The target is a secretion system C-terminal sorting domain-containing protein from Aquimarina, possibly a single domain of it, and the binder is a helical minibinder of 93 residues.

Target sequence: MIESSKIETFCIYPNPMMGEVYIDFKNQISKASYKIFDKKGKVVKESKKLIQRNTISLKALPTGIYTVRVKNKNKVMTKKLLRL

Starting design: SEKEREELEKIFALNESFGETVELYKKLIKGKGKELASLEEIAEIFEEQVNDFLKKIEFLRDRFPNFEKEYEELKEKIKKERKEVKELIKKYQ

In the starting design, Leu24 and Tyr25 of binder helix 1 rest on target loop residue Pro16. Leu24 also reaches target Leu84, and Tyr25 hydrogen-bonds to the backbone of target Asn15. Binder Leu36 and Ala37 lie against target Thr63 and Ile65, respectively. From helix 3, Glu41 touches target Ile65, Glu44 and Ile45 meet target Lys80, and Gln49 meets target Asn15.

All structures and effects described here come from computation, not experiment. Every replacement is in the binder, and each variant is built on and compared with the reference, the best design up to that point.

## Variant 1

Asp62Glu scores above the starting design. The helix 3 aspartate has no stable partner, whereas glutamate forms a salt bridge with target Lys26, plausibly helped by its longer reach. Binder Lys55 also gains a hydrogen bond to the backbone of target Phe10. This variant becomes the reference.

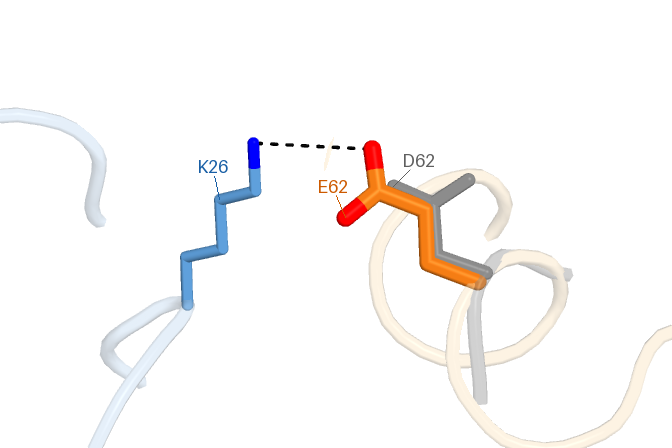
Asp62Glu near target Lys26, with the old binder laid onto the new pose, the old side chain gray, the new one orange and target residues blue. These views use one predicted model apiece and draw its polar contacts as dashes; some don't hold up in repeat predictions, and the text doesn't count them.

## Variant 2

Val22Asp/Glu41Asp/Glu62Asp/Phe67Ile is computed to be unfavorable. Both shortened acids keep their salt bridges, Asp41 with target Lys80 and Asp62 with target Lys26, and positions 22 and 67 have no steady contact before or after. The contacts do not explain the decline.

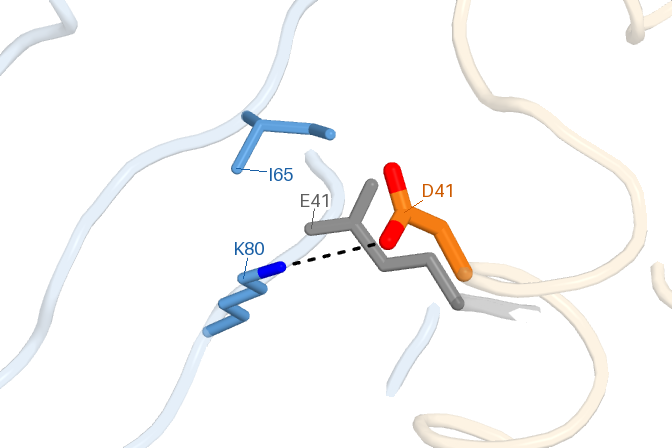
Glu41Asp with target Ile65 and Lys80.

## Variant 3

With Lys55Ile, predicted affinity is much lower. The helix 3 lysine lies against target Cys11 and bonds to the Phe10 backbone, despite the like charge of target Lys79 nearby. Isoleucine cannot donate that hydrogen bond and here only grazes target Lys26. Binder Leu14 also loses target Tyr13.

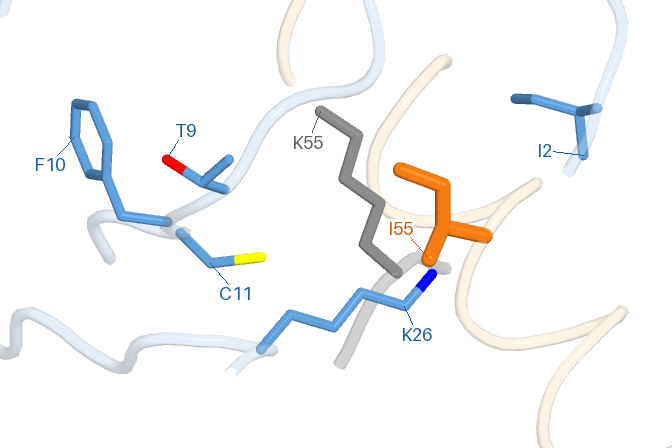
Lys55Ile with target Thr9, Phe10, Cys11 and Lys26.

## Variant 4

Tyr25Phe scores far below the reference. The ring still rests on target Pro16, but the packing and backbone hydrogen bond with target Asn15 disappear. Since only a hydroxyl is removed, that group probably anchors helix 1 to this loop.

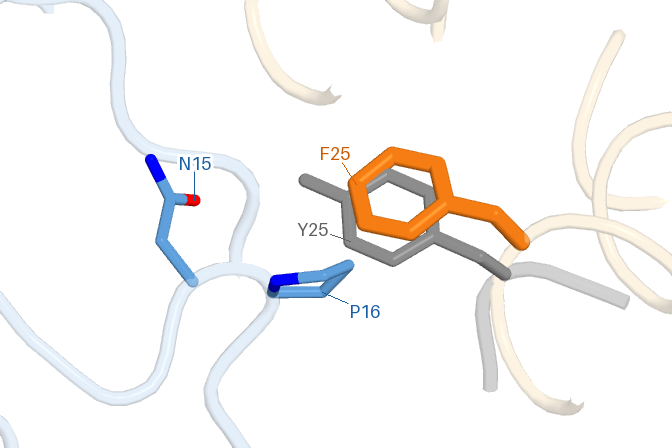
Tyr25Phe with target Asn15 and Pro16.

## Variant 5

On Ile45Leu, the modelled interface deteriorates sharply. Both isomers touch target Lys80 and Leu82, but the binder shifts, losing the Tyr25 hydrogen bond and the contact of Leu24 with target Leu84. The β-branched shape of isoleucine may help seat helix 3.

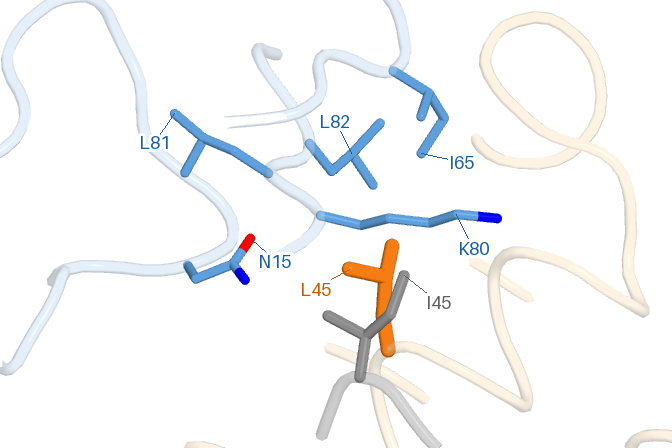
Ile45Leu with target Asn15, Lys80 and Leu82.

## Variant 6

Gln49Asn/Phe59Ile is computed to be strongly unfavorable. In helix 3, Gln49 bonds to the backbone of target Ile12 and Asn15, but the shorter asparagine reaches only the latter. Phe59 spreads over target Thr9, Phe10, Cys11, Asp24, Phe25 and Lys26, while isoleucine holds none of them. The pose shifts, and either replacement could be responsible.

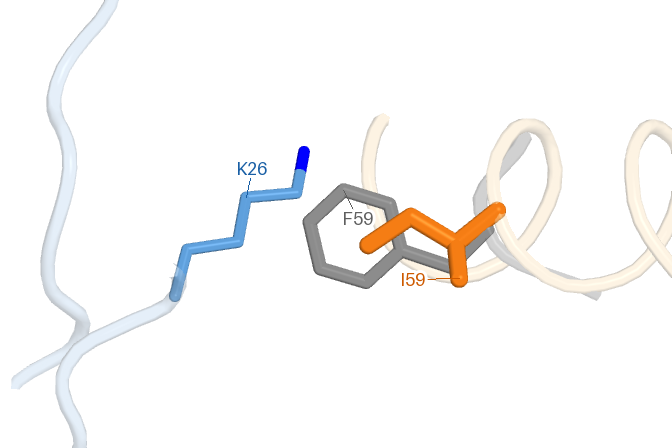
Phe59Ile near target Lys26, with the old binder laid onto the new pose.

## Variant 7

For Glu16Lys/Thr21Val, predicted affinity is higher. Position 16 has no steady target contact in either form. Thr21 only brushes the target loop from Pro14 to Pro16, whereas the similarly sized but nonpolar valine settles against Pro14. That fit is a plausible cause, though it is not tested alone. Both helix 1 replacements enter the reference.

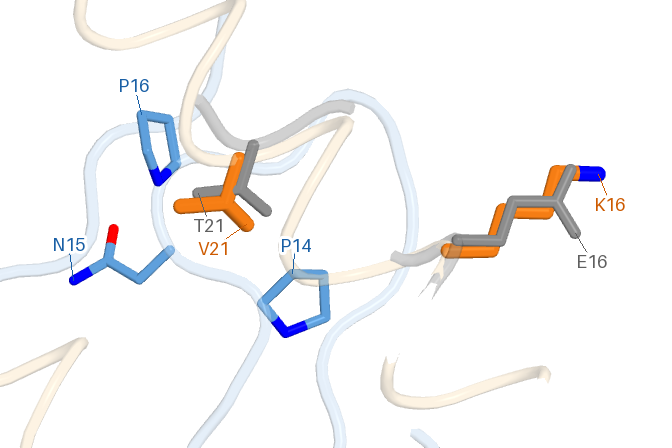
Thr21Val and Glu16Lys with target Pro14, Asn15 and Pro16.

## Variant 8

Leu24Gly/Phe59Ile scores far below the reference, and no reliable binding pose emerges. Glycine removes the side chain that covers target Pro16 and Leu84 and may loosen helix 1, while isoleucine replaces the broad ring lying on the patch around target Phe10. Their effects cannot be separated.

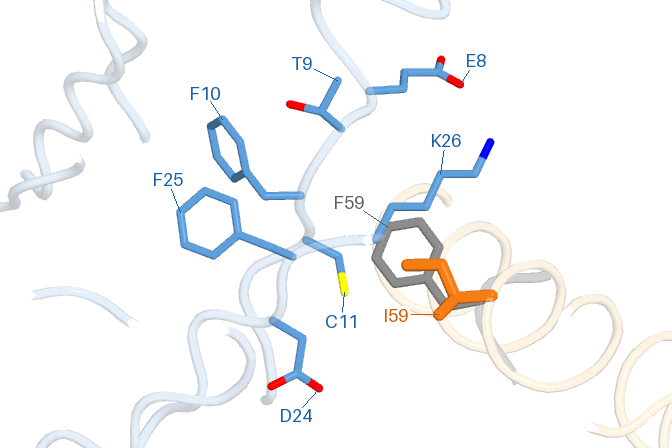
Phe59Ile with target Thr9, Phe10, Cys11 and Lys26, the variant laid onto the earlier design's pose.

## Variant 9

With Val21His/Gln49Phe/Phe53Leu/Glu62Asp, the modelled interface deteriorates greatly. Histidine gives up target Pro14, and Phe49 has no amide to bond with the target backbone. Leu53 loses the contact with target Tyr13, and Asp62 the salt bridge with target Lys26. The binder moves, and no single cause stands out.

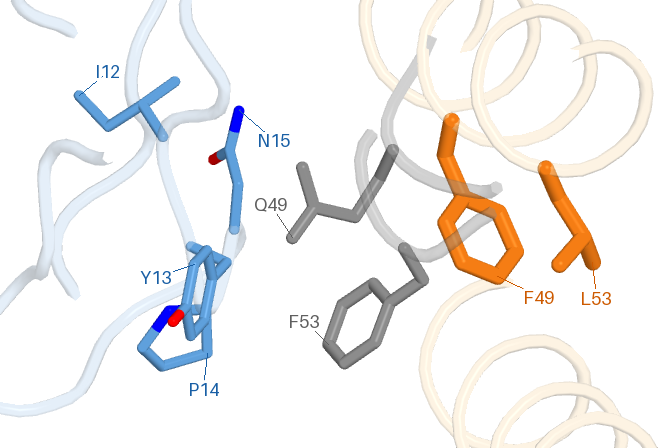
Gln49Phe and Phe53Leu with target Ile12, Tyr13, Pro14 and Asn15.

## Variant 10

Predicted affinity is much lower for Leu24Thr/Asp52Tyr/Lys55Gln/Arg63Met. Thr24 keeps target Pro16 but not Leu84. In helix 3, Asp52 has a backbone hydrogen bond to target Ile12 and a salt bridge with target Lys79, and tyrosine retains neither. Gln55 loses the bond to target Phe10, and Met63 finds no partner. These losses may together account for the shifted pose.

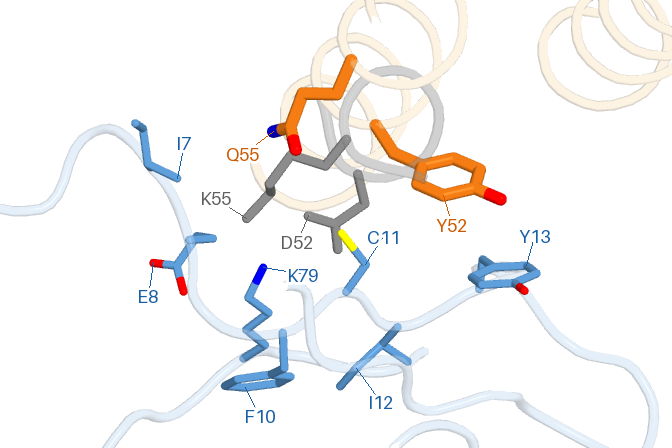
Asp52Tyr and Lys55Gln with target Phe10, Cys11, Ile12, Tyr13 and Lys79.

## Variant 11

Val21Gln/Ile45Val/Phe53Met/Lys55Glu is computed to be highly unfavorable. Gln21 leaves target Pro14, the smaller Val45 trades target Leu82 for Asn15, and Met53 lets go of target Tyr13. Glu55 loses the bond to target Phe10. Weaker nonpolar packing in both helices probably contributes.

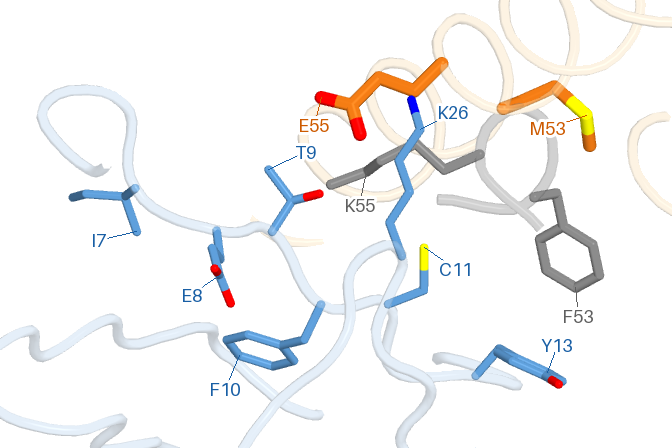
Lys55Glu and Phe53Met with target Thr9, Phe10, Cys11, Tyr13 and Lys26.

## Variant 12

Lys32Leu/Gln49Glu/Lys56Phe/Glu62Asp scores well below the reference. Glu49 gains a salt bridge with target Lys79 and still bonds to Asn15, but loses the backbone bond to target Ile12, perhaps because a carboxylate cannot donate hydrogen bonds. Phe56 gives up the lysine's salt bridge with target Asp24 and its packing on target Cys11 and Tyr13. The pose shifts, Asp62 misses target Lys26, and position 32 stays out of contact.

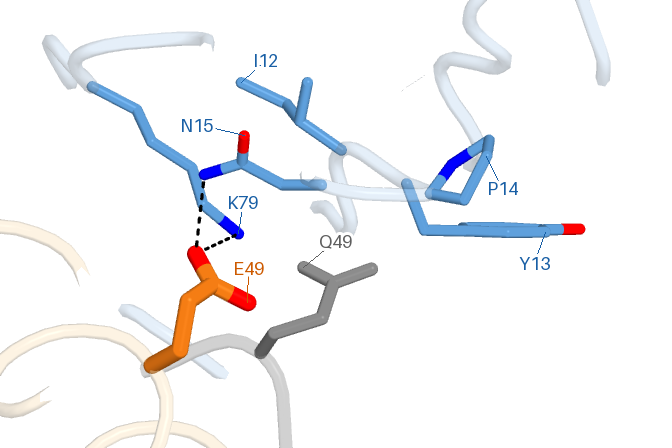
Gln49Glu with target Ile12, Tyr13, Asn15 and Lys79.

## Variant 13

The modelled interface deteriorates markedly with Lys55Glu. The charge reversal removes a likely repulsion from target Lys79 and creates a salt bridge with target Lys26. However, the contacts with target Phe10 and Cys11 vanish, and binder Leu14, Val21 and Leu24 all lose packing. Charge complementarity apparently does not compensate.

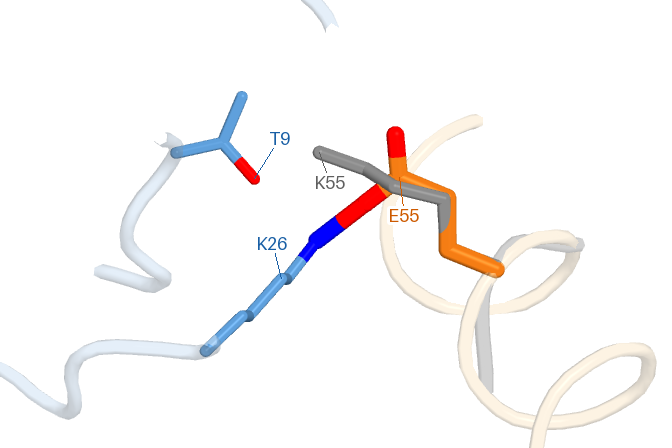
Lys55Glu with target Thr9 and Lys26, the old binder laid onto the new pose.

## Variant 14

Leu14Lys/Leu28Ala is computed to be strongly unfavorable and yields no trustworthy pose. Leu14 normally rests on target Tyr13, while Leu28 skims target Pro16, Leu82 and Leu84. Charging one and truncating the other probably erodes the nonpolar face of helix 1.

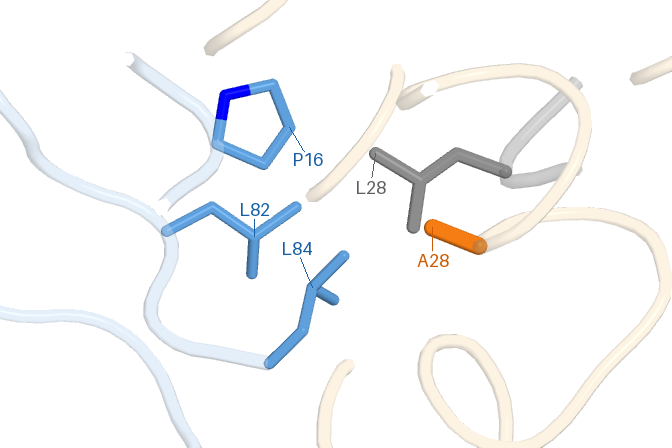
Leu28Ala with target Pro16, Leu82 and Leu84.

## Variant 15

Val21Leu gives much lower predicted affinity. Like histidine and glutamine before it, leucine loses target Pro14 and only grazes Asn15. The binder shifts, and its Leu14 and Leu24 part from target Tyr13 and Leu84. The site seems too tight for a longer side chain, even a nonpolar one.

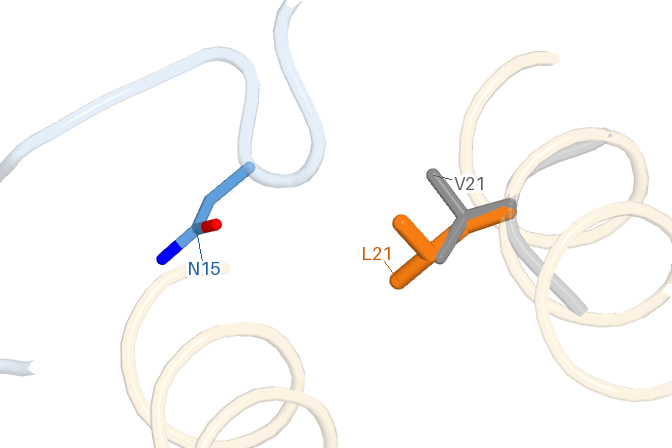
Val21Leu near target Asn15, with the old binder laid onto the new pose.

## Variant 16

Phe53Leu/Lys56Arg scores far below the reference. Leucine again fails to hold target Tyr13. Arginine preserves the positive charge, yet loses the salt bridge with target Asp24 and the packing on Tyr13, and scarcely meets target Cys11. Both side chains may need a particular shape, though neither is isolated here.

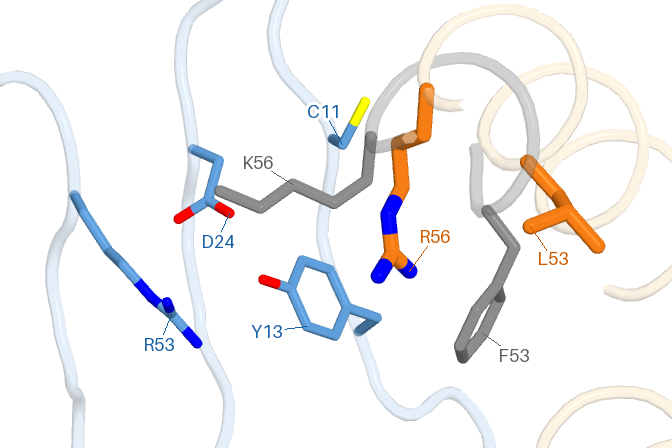
Lys56Arg and Phe53Leu with target Cys11, Tyr13, Asp24 and Arg53.

## Variant 17

With Ser17Thr/Asn51Lys/Lys55Ile/Arg63Glu, the modelled interface improves. Thr17, bearing an extra methyl, packs against target Pro14, which serine barely reaches. Ile55 now lies on target Thr9 and Cys11 and puts no positive charge near target Lys79. Lys51 and Glu63 have no steady partners. Lys55Ile alone scores far below an earlier reference, so its effect appears to depend on the surrounding sequence, and no single replacement can be credited. All four are carried forward.

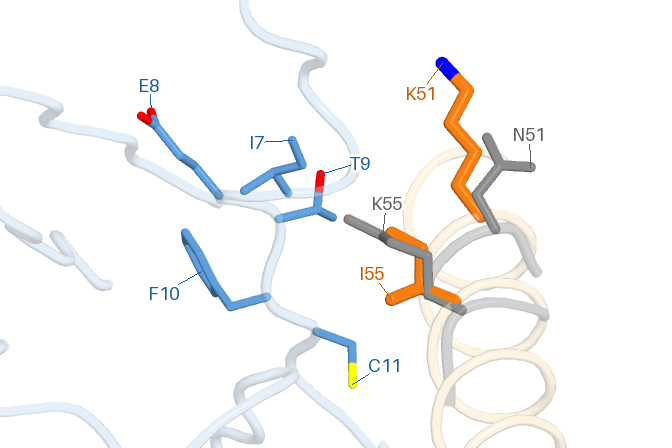
Lys55Ile and Asn51Lys with target Thr9, Phe10 and Cys11.

## Variant 18

Predicted affinity is far lower for Ala37Gln/Phe53Met. Gln37, in a binder loop, loses alanine's marginal contact with target Ile65. The flexible methionine only skims target Tyr13, and binder Tyr25 loses its hydrogen bond to target Asn15. Every departure from Phe53 weakens the Tyr13 contact, suggesting a need for the ring, although other replacements always accompany it.

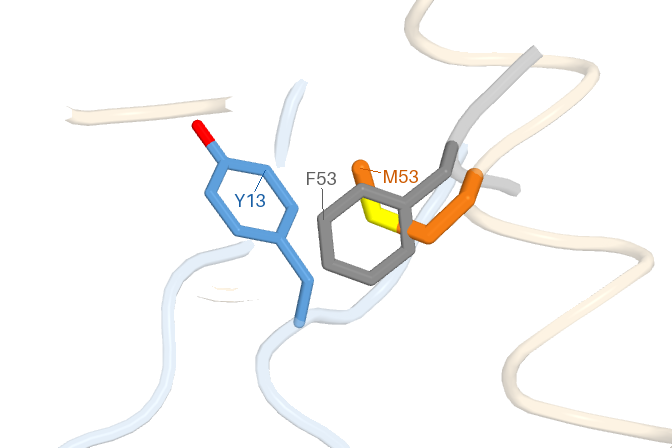
Phe53Met with target Tyr13.

## Variant 19

Asp52Leu is computed to be very unfavorable. Leucine touches target Cys11 and Tyr13 but abandons Ile12 and the salt bridge with Lys79. Binder Glu48 takes up that lysine in a shifted pose, while Leu14 and Val21 lose their packing. As with tyrosine, nonpolar contact seems a poor substitute for the small carboxylate.

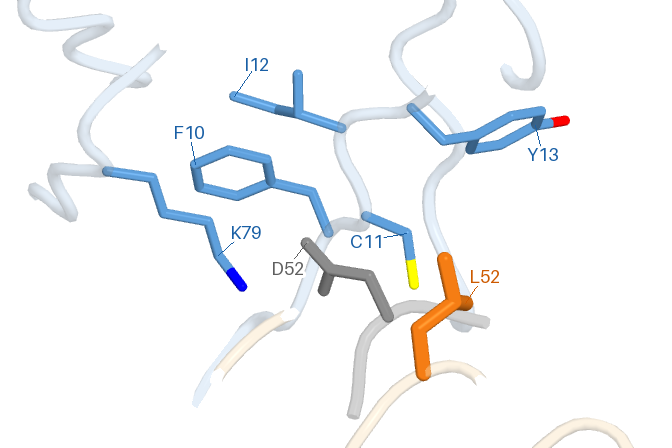
Asp52Leu with target Cys11, Ile12, Tyr13 and Lys79.

## Final design

Variant 17 is the best overall. It scores far above the starting design, has a confidently predicted interface, and carries Glu16Lys/Ser17Thr/Thr21Val/Asn51Lys/Lys55Ile/Asp62Glu/Arg63Glu.

Final sequence: SEKEREELEKIFALNKTFGEVVELYKKLIKGKGKELASLEEIAEIFEEQVKDFLIKIEFLREEFPNFEKEYEELKEKIKKERKEVKELIKKYQ

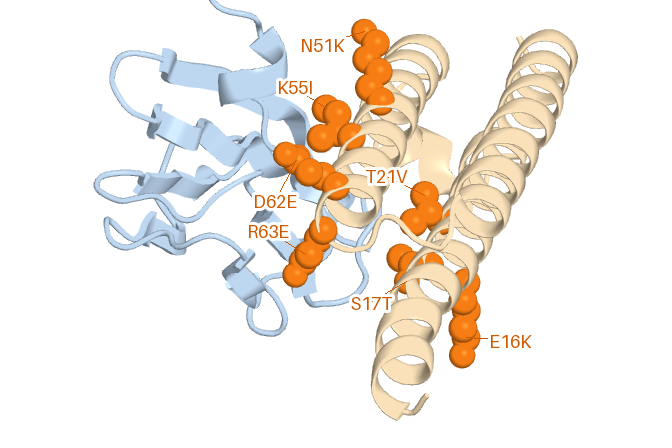
The whole final complex, with the target pale blue, the binder pale orange and side chains that differ from the start as orange spheres.

## What the target wants

On binder helix 1, the predictions favor a closely fitted, largely nonpolar face: Leu14 on target Tyr13, compact Thr17 and Val21 on target Pro14, and Leu24 across target Pro16 and Leu84. Tyr25 supplies a hydroxyl for the target Asn15 backbone.

On helix 3, they favor Ile45 against target Lys80 and Leu82, the Gln49 amide bonded to the target backbone, and aromatic rings at 53 and 59, covering target Tyr13 and the patch around Phe10. Binder Glu41, Asp52, Lys56 and Glu62 pair with target Lys80, Lys79, Asp24 and Lys26, respectively. Position 55 accepts lysine or, in the final sequence context, isoleucine. Single replacements give the clearest support for Val21, Tyr25, Ile45, Asp52 and Glu62, while most other preferences rest on combined changes.

The predictions disfavor longer side chains at 21, loss of the hydroxyl at 25, leucine at 45 or 52, and glutamate at 55. Conservative swaps can be costly on this surface, and a new salt bridge does not appear to repay lost packing and backbone hydrogen bonds.